The target is an excisionase from Pseudomonadota, a kind of small DNA-binding protein that helps mobile genetic elements leave a chromosome. The site spans several strands and their neighboring loops, offering both hydrophobic side chains and exposed backbone.

Target sequence: MHTTTETTAPNRAPLPPVKRLATIEQVPAMYPFTAAALRDLKFRAHDRTNSRGETIKGNGTGPAGVWIQIGRKVLVDLDAFEAWIDSHRGQ

The starting design is a helical minibinder of 63 residues: MDERIYSLAKQFVEIFHGDKDLTEEEFEKNARILAKKMGFSPEQTREMVKIVKEIRKELKENQ

Predicted starting complex, target first:
């Protein structure tokens, strides 16, 4: 055997698990949240600072990765949302 | 065709097909953005967009 030149392209990278996605308008059929409540959760998703330099604490949905912005539309990562709910237990 | 790519493409079409404010170019751009955010490689993103276009075409033909 003079050369070992058998070159096979590597397999494609493994696909990530398929995430479950919904719009804010679809979530109320699945979970006990209104569309208005979901919009408020998104609005308060991250810590922010007021004009006096004081930190207003967010609800953690932003760092949890719940919100996916695609153009003008916001999708909910339902797996991340369920994890956020479990960690807060409604408290 | 990987079933996971098809599943994401189907979800995308179900969400965005009815948005009449989107041009075809914006619709396809949104599909690429979603695939990239889901961790797809450039090749997987291209495959996903192809499937999205096929599903959308079938929906229009069933009107």
């Amino acid at each position: 055997m003079h050369t070992t030149t058998e070159t096979t392209a590597p397999n494609r990278a493994p696909l990530p698990p398929v995430k479950r996605l919904a719009t804010i308008e679809q979530v109320p059929a699945m979970y006990p949240f209104t569309a208005a409540a979901l919009r408020d959760l998104k609005f308060r998703a991250h810590d922010r600072t007021n004009s006096r330099g004081e930190t207003i604490k967010g609800n953690g949905t932003g760092p949890a990765g719940v919100w996916i912005q695609i153009g003008r539309k916001v999708l909910v990562d339902l797996d991340a949302f369920e994890a956020w709910i479990d960690s807060h237990r409604g408290q | 065709m990987d079933e996971r790519i098809y599943s994401l493409a189907k979800q995308f079409v179900e969400i965005f097909h009815g948005d009449k404010d989107l041009t075809e170019e914006e619709f396809e751009k949104n599909a690429r953005i979603l695939a990239k955010k889901m961790g797809f490689s450039p090749e997987q993103t291209r495959e996903m967009v192809k499937i999205v276009k096929e599903i959308r075409k079938e929906l229009k033909e069933n009107q």

The binder's first helix runs from target L15 and V18 across to K73 and L75, its second gathers around target I70, and its third meets target A13 and L15. Every structure and change in binding here is predicted, not measured. Each mutant is made from the best design so far, and its replacements carry forward only if it improves on that design.

## Positions 2 and 37

What's the binding outcome of D to P at position 2 and K to V at position 37? A predicted reduction. In the second helix, binder K37 lies against target I70 and hydrogen-bonds to the backbone of Q69. Valine's side chain cannot make that bond and meets only target I68. Near the binder's N terminus, P2 loses hold of target L15, and binder R4 and Q44 also lose their bonds to the target backbone.

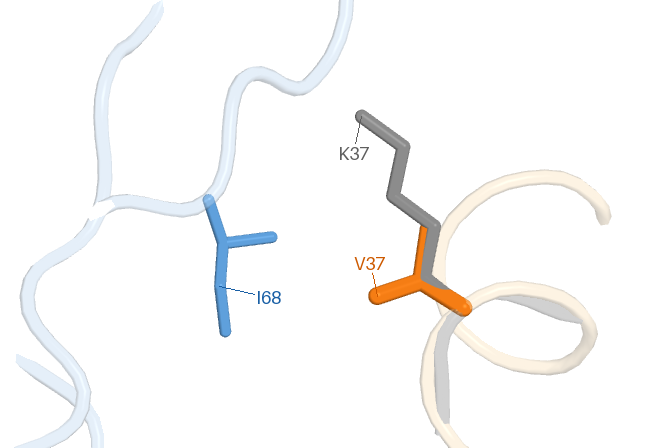
K to V at position 37 beside target I68, with the old binder laid onto the new pose, the old side chain gray, the new one orange and the target blue. Throughout, dashed lines are the polar contacts of just the one model drawn; only those that persist from model to model count as bonds in the text.

## Positions 4, 7 and 47

Are R to Y at position 4, S to N at position 7 and E to L at position 47 expected to increase affinity? No; a decrease is expected. In the first helix, Y4 trades arginine's hydrogen bond to the target L15 backbone for contact with P16 and P17, while binder D2 and I5 let go of L15. Binder N7 still meets target V18, and position 47 stays off the interface. Uncovering target L15 may be the cost.

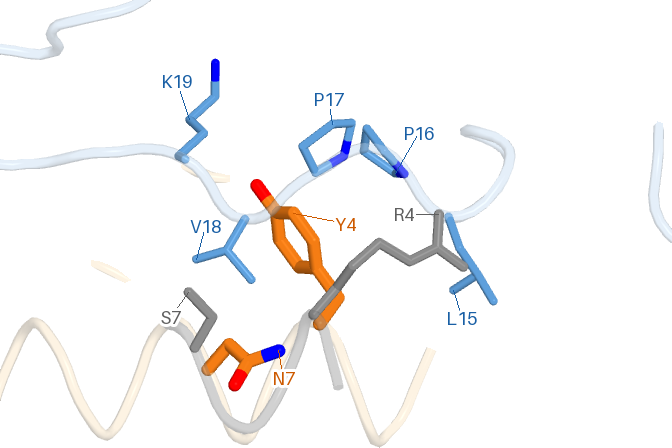
R to Y at position 4 and S to N at position 7, along target L15 to K19.

## Positions 16, 30 and 44

If we introduce F to D at position 16, N to K at position 30 and Q to Y at position 44, should the binder improve? No, expect a large decline. The mutant cannot be placed reliably, so its contacts are unknown. Beforehand, binder F16 and N30 flank target I70, and binder Q44 bonds to the target A13 backbone. Charges probably suit that isoleucine poorly, though no replacement can be singled out.

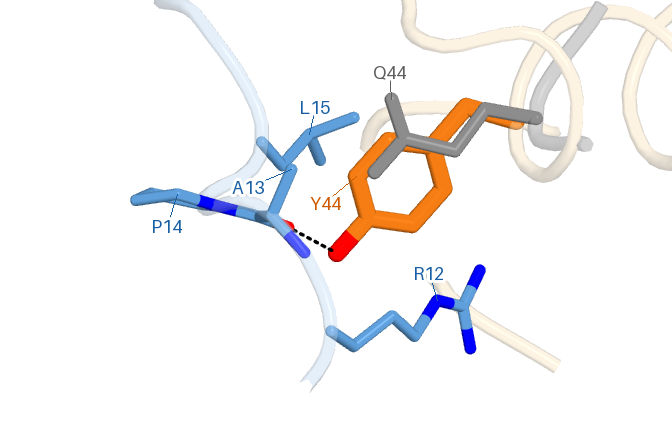
Q to Y at position 44, with target R12 to L15.

## Positions 19 and 39

What happens to binding with D to Y at position 19 and G to M at position 39? It is predicted to weaken. Both sit in binder loops. Y19 settles against target K73, but binder I15 loses that same lysine. M39 finds no lasting partner where glycine grazes target P16, and binder Q44 loses its backbone bond. The loop may need glycine's flexibility.

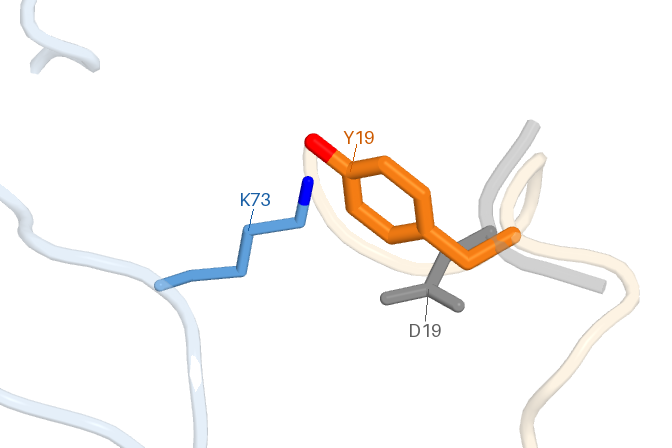
D to Y at position 19, beside target K73.

## Positions 2, 7 and 36

Are D to S at position 2, S to N at position 7 and K to R at position 36 expected to raise affinity? No; a drop is expected. Binder positions 2 and 7 release target L15 and V18 respectively, and position 36 has no stable contact either way. Binder I5 and F40 also leave target L15, and binder K37 loses its backbone bond, suggesting a generally looser fit.

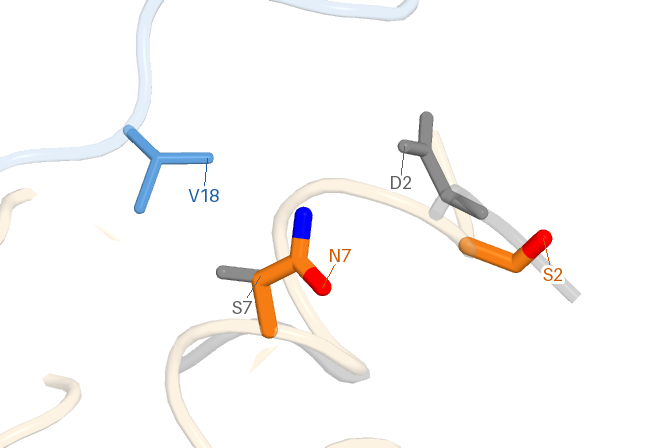
D to S at position 2 and S to N at position 7 with target V18, the old binder laid onto the new pose.

## Positions 2, 4 and 10

Should D to S at position 2, R to Q at position 4 and K to E at position 10 improve the binder? No, expect no meaningful change. Binder Q4 gives up arginine's backbone bond but still covers target L15 and V18, so that bond looks dispensable. Binder S2 only skims target L15, and position 10 stays off the interface. The starting design remains the best so far.

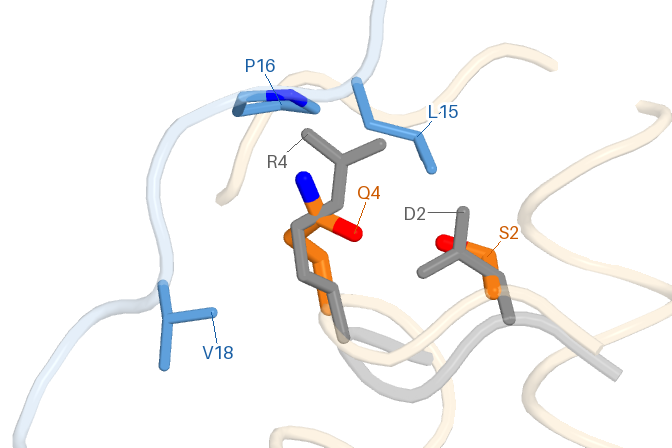
R to Q at position 4 and D to S at position 2, with target L15, P16 and V18.

## Positions 33 and 38

What's the binding outcome of I to Q at position 33 and M to V at position 38? A predicted improvement, so both second-helix replacements carry forward. Binder Q33 keeps isoleucine's contact with target I70 and adds hydrogen bonds to the backbone of Q69 and G71 on either side. That is a plausible source of the gain, though binder V38, which meets target K19 as methionine does, may contribute.

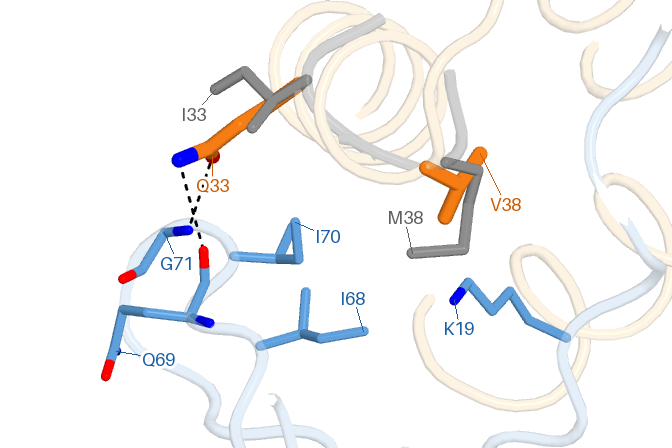
I to Q at position 33 and M to V at position 38, with target K19 and I68 to G71.

## Positions 4 and 40

Are R to K at position 4 and F to L at position 40 expected to increase affinity? No; a decrease is expected. In the loop before the third helix, binder F40 spans target L15 and P16, whereas leucine reaches only P16. Binder K4 keeps its nonpolar contacts, but positions 4 and 44 lose their bonds to the target backbone. Leucine may cover this loop less well than a ring.

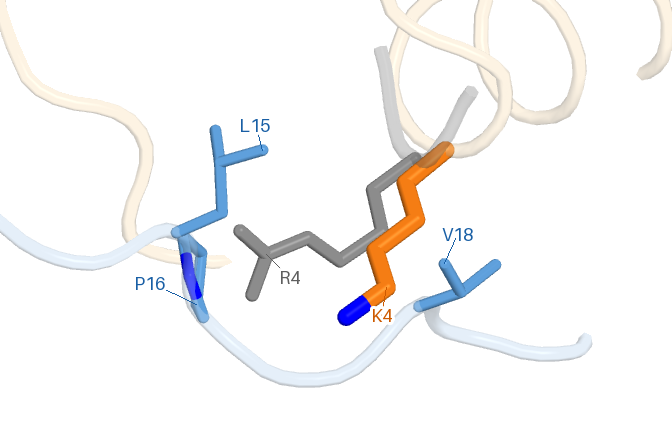
R to K at position 4, with target L15, P16 and V18.

## Positions 40 and 41

If we introduce F to Y at position 40 and S to T at position 41, should the binder improve? Yes, improvement is expected, and both are kept. Binder Y40 preserves the ring over target L15 and P16, and its hydroxyl may suit a partly exposed loop. Binder T41 newly brushes target A13, while binder R4 loses its backbone bond. These contacts don't clearly explain the gain.

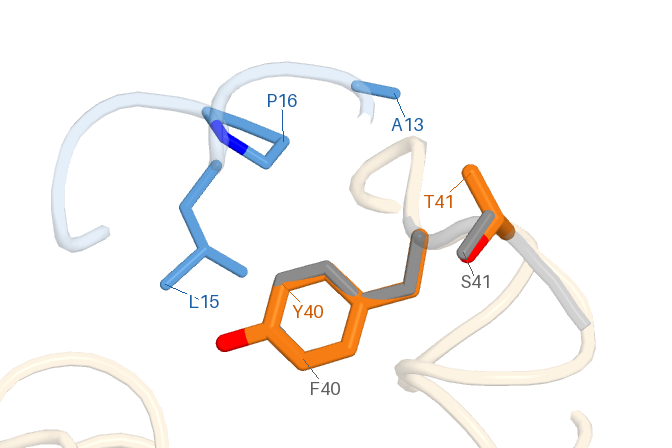
F to Y at position 40 and S to T at position 41, with target A13, L15 and P16.

## Positions 7, 16 and 21

How does binding respond to S to N at position 7, F to M at position 16 and D to E at position 21? With a large predicted reduction. Late in the first helix, binder F16 bridges target I70 and K73; methionine holds only K73. Binder N7 sits more firmly on target V18, and binder E21 loses a faint contact with target R72. Losing the ring against target I70 is a likely cost.

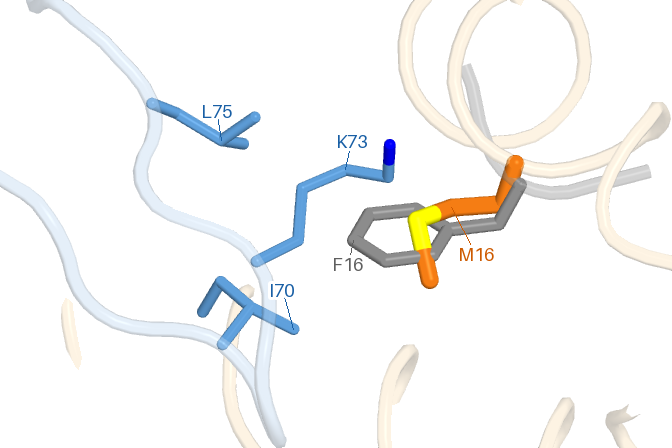
F to M at position 16, with target I70, K73 and L75.

## Positions 16 and 44

Are F to Y at position 16 and Q to M at position 44 expected to strengthen binding? No; it is expected to weaken. Binder Y16 keeps the ring's contacts, reaches target L75 and bonds to the I70 backbone. Binder M44 rests against target A13 and L15 but lacks glutamine's hydrogen bond. That loss may outweigh the additions, or burying tyrosine's hydroxyl may carry its own price.

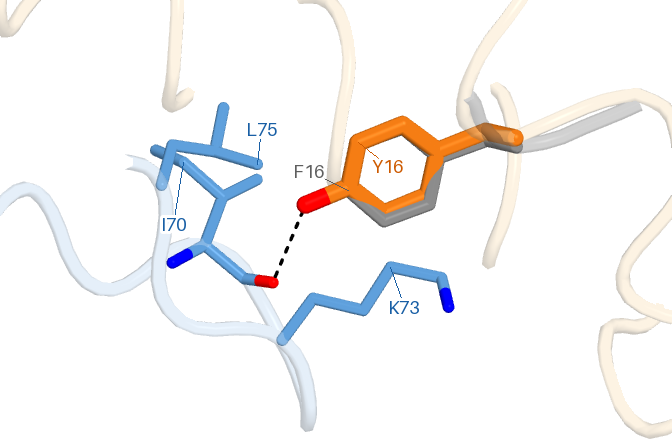
F to Y at position 16, with target I70, K73 and L75.

## Positions 16 and 47

Should F to Q at position 16 and E to Q at position 47 improve the binder? No, expect a steep decline. Binder Q16 bonds to the target I70 backbone but gives up the ring's packing. Binder Q47 loses the salt bridge that E47 makes with target R12 in the best design so far. Binder Q11 also loses its bonds to target K19 and L21, and binder Q33 its bond to target Q69, suggesting widespread disruption.

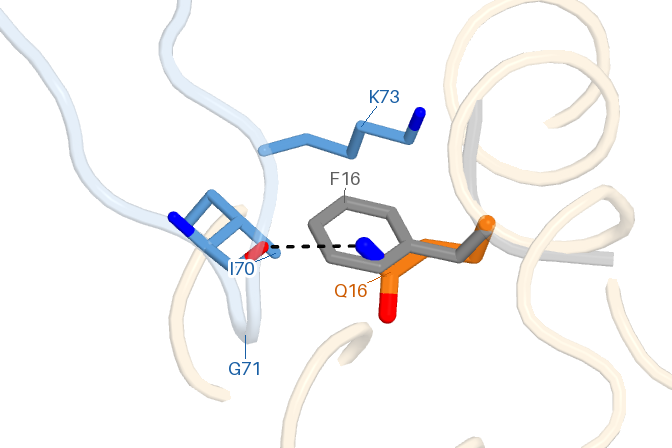
F to Q at position 16 with target I70, G71 and K73, the old binder laid onto the new pose.

## Positions 38 and 40

What's the binding outcome of V to A at position 38 and Y to L at position 40? A predicted reduction. Both side chains shrink. Binder A38 still reaches target K19, but binder L40 no longer holds target L15 or P16, which again points toward the missing ring.

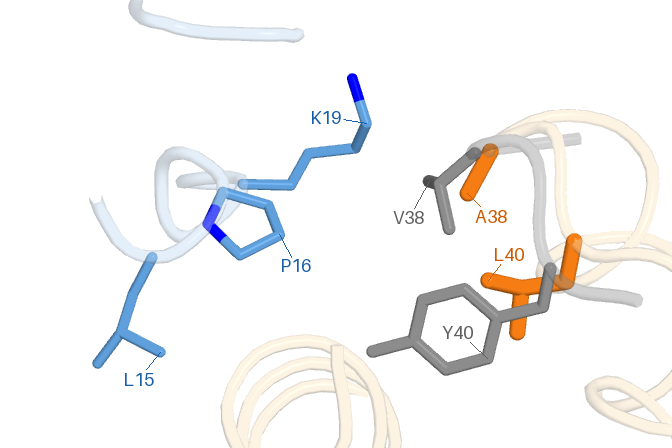
V to A at position 38 and Y to L at position 40, with target L15, P16 and K19.

## Positions 4 and 40 again

Are R to L at position 4 and Y to W at position 40 expected to increase affinity? No; a large decrease is expected. Binder L4 keeps arginine's contacts with target L15 and V18, while binder W40 leaves target L15 and only grazes P16. Tryptophan may be too bulky to sit where tyrosine does.

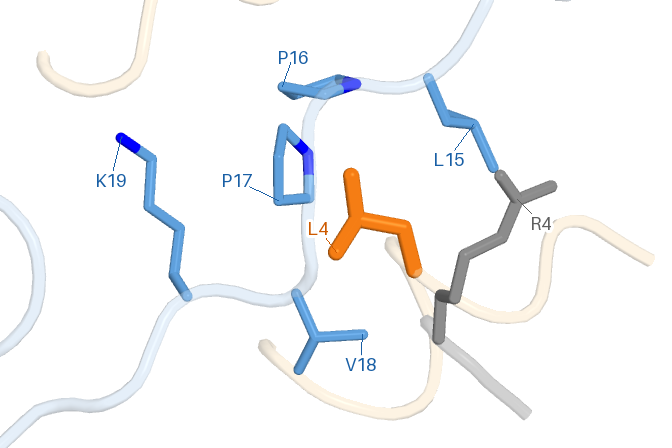
R to L at position 4, along target L15 to K19.

## Positions 7 and 16

If we introduce S to R at position 7 and F to V at position 16, should the binder improve? No, expect a large decline. Binder R7 makes fuller contact with target V18, but binder V16 keeps only target K73, apparently too short to reach I70. The salt bridge from binder E47 to target R12 also disappears.

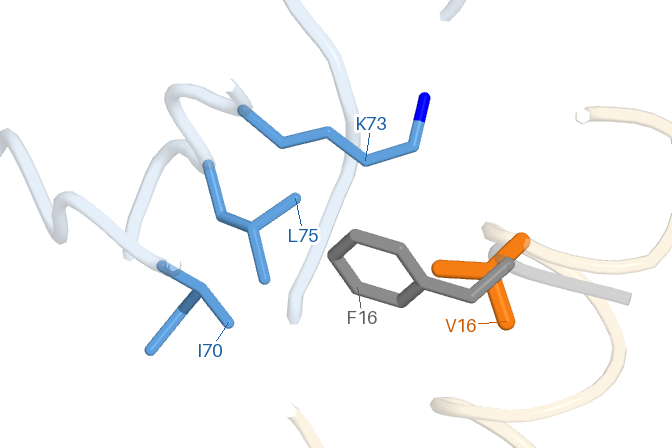
F to V at position 16, with target I70, K73 and L75.

## Positions 2 and 11

What happens to binding with D to G at position 2 and Q to M at position 11? It is predicted to fall sharply. Midway along the first helix, binder Q11 hydrogen-bonds to the backbone of target K19 and L21. Methionine leans on target L21 but has no amide to pair with that backbone, probably a serious loss. Binder G2 also gives up target L15.

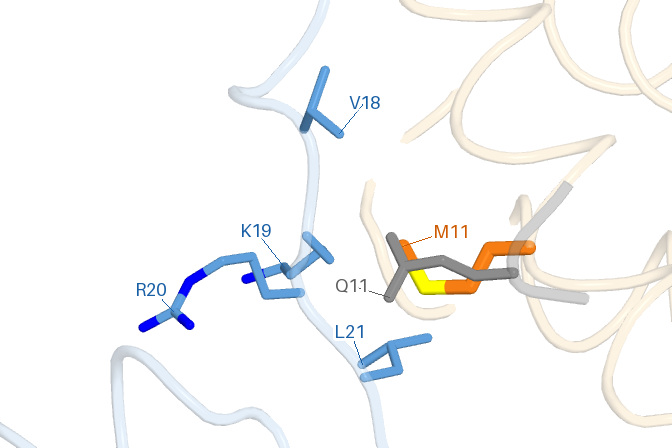
Q to M at position 11, with target V18 to L21.

## Positions 2, 4 and 51

Are D to P at position 2, R to E at position 4 and I to V at position 51 expected to raise affinity? Yes, an increase is expected, and all three carry forward. The contacts don't show why: binder P2 still meets target L15, binder E4 still meets target L15 and V18, position 51 remains off the interface, and binder E47 even loses its salt bridge. Proline and glutamate both suit the start of a helix, and negative charge may complement this basic site.

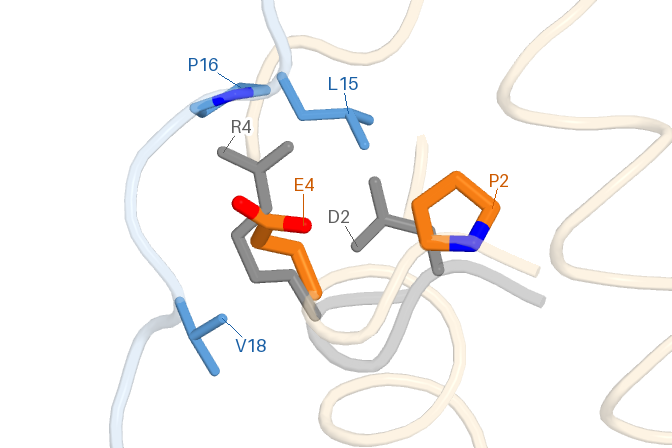
R to E at position 4 and D to P at position 2, with target L15, P16 and V18.

## Positions 16 and 19

Should F to W at position 16 and D to Y at position 19 improve the binder? No, expect a steep decline. Binder W16 adds target L75 to its contacts with I70 and K73, and binder Y19 turns a glancing contact with target K73 into packing and a hydrogen bond. Yet binder Q33 loses its bond to target Q69. The larger rings may crowd the site, though the contacts hardly explain so large a fall.

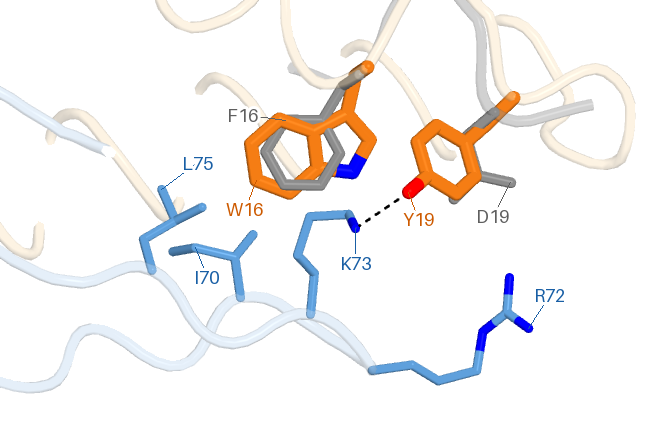
F to W at position 16 and D to Y at position 19, with target I70, R72, K73 and L75.

## Positions 33 and 34

What's the binding outcome of Q to I at position 33 and L to K at position 34? A large predicted reduction, with no dependable model of the complex. Isoleucine cannot make binder Q33's hydrogen bonds, but the starting design tolerates it. Suspicion therefore falls on binder K34, which puts a charge where leucine nestles against target L21 and I70.

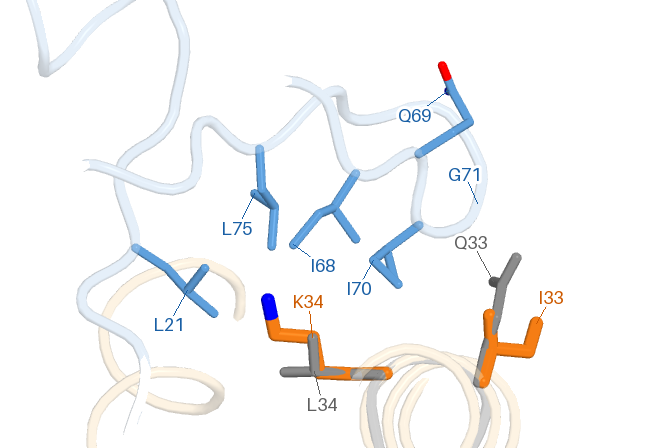
L to K at position 34 and Q to I at position 33 with target L21, I68 to G71 and L75, the mutant laid onto the earlier design's pose.

## What this target wants

The best design overall is: MPEEIYSLAKQFVEIFHGDKDLTEEEFEKNARQLAKKVGYTPEQTREMVKVVKEIRKELKENQ

It carries P2, E4, Q33, V38, Y40, T41 and V51. Its interface is modelled with confidence, and it is predicted to bind far better than the starting design.

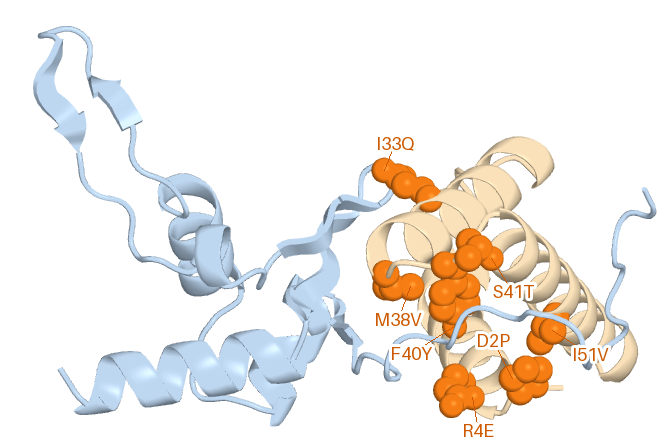
The final complex, with the target pale blue, the binder pale orange and the side chains that differ from the start as orange spheres.

The predictions favor well-fitted hydrophobic cover over two patches, although every mutant combines replacements, so each position's role is an inference. Around target I70, they favor phenylalanine at binder position 16 and leucine at 34, with binder I15 covering target T23, K73 and L75 nearby. Over target L15 and P16, they favor a single aromatic ring at binder position 40, tyrosine in the best design.

They also favor polar side chains that pair with exposed target backbone: binder Q11 with target K19 and L21, binder Q33 with target Q69 and G71, binder K37 with target Q69, and binder Q44 with target A13. Binder positions 2 and 4 allow more variety, with the better designs keeping both against target L15.

The predictions argue against replacing binder F16, putting charge against target I70, using leucine or tryptophan at position 40, or trading the backbone-binding glutamines for hydrophobic residues. Extra contacts from a bigger side chain are no guarantee of better predicted binding.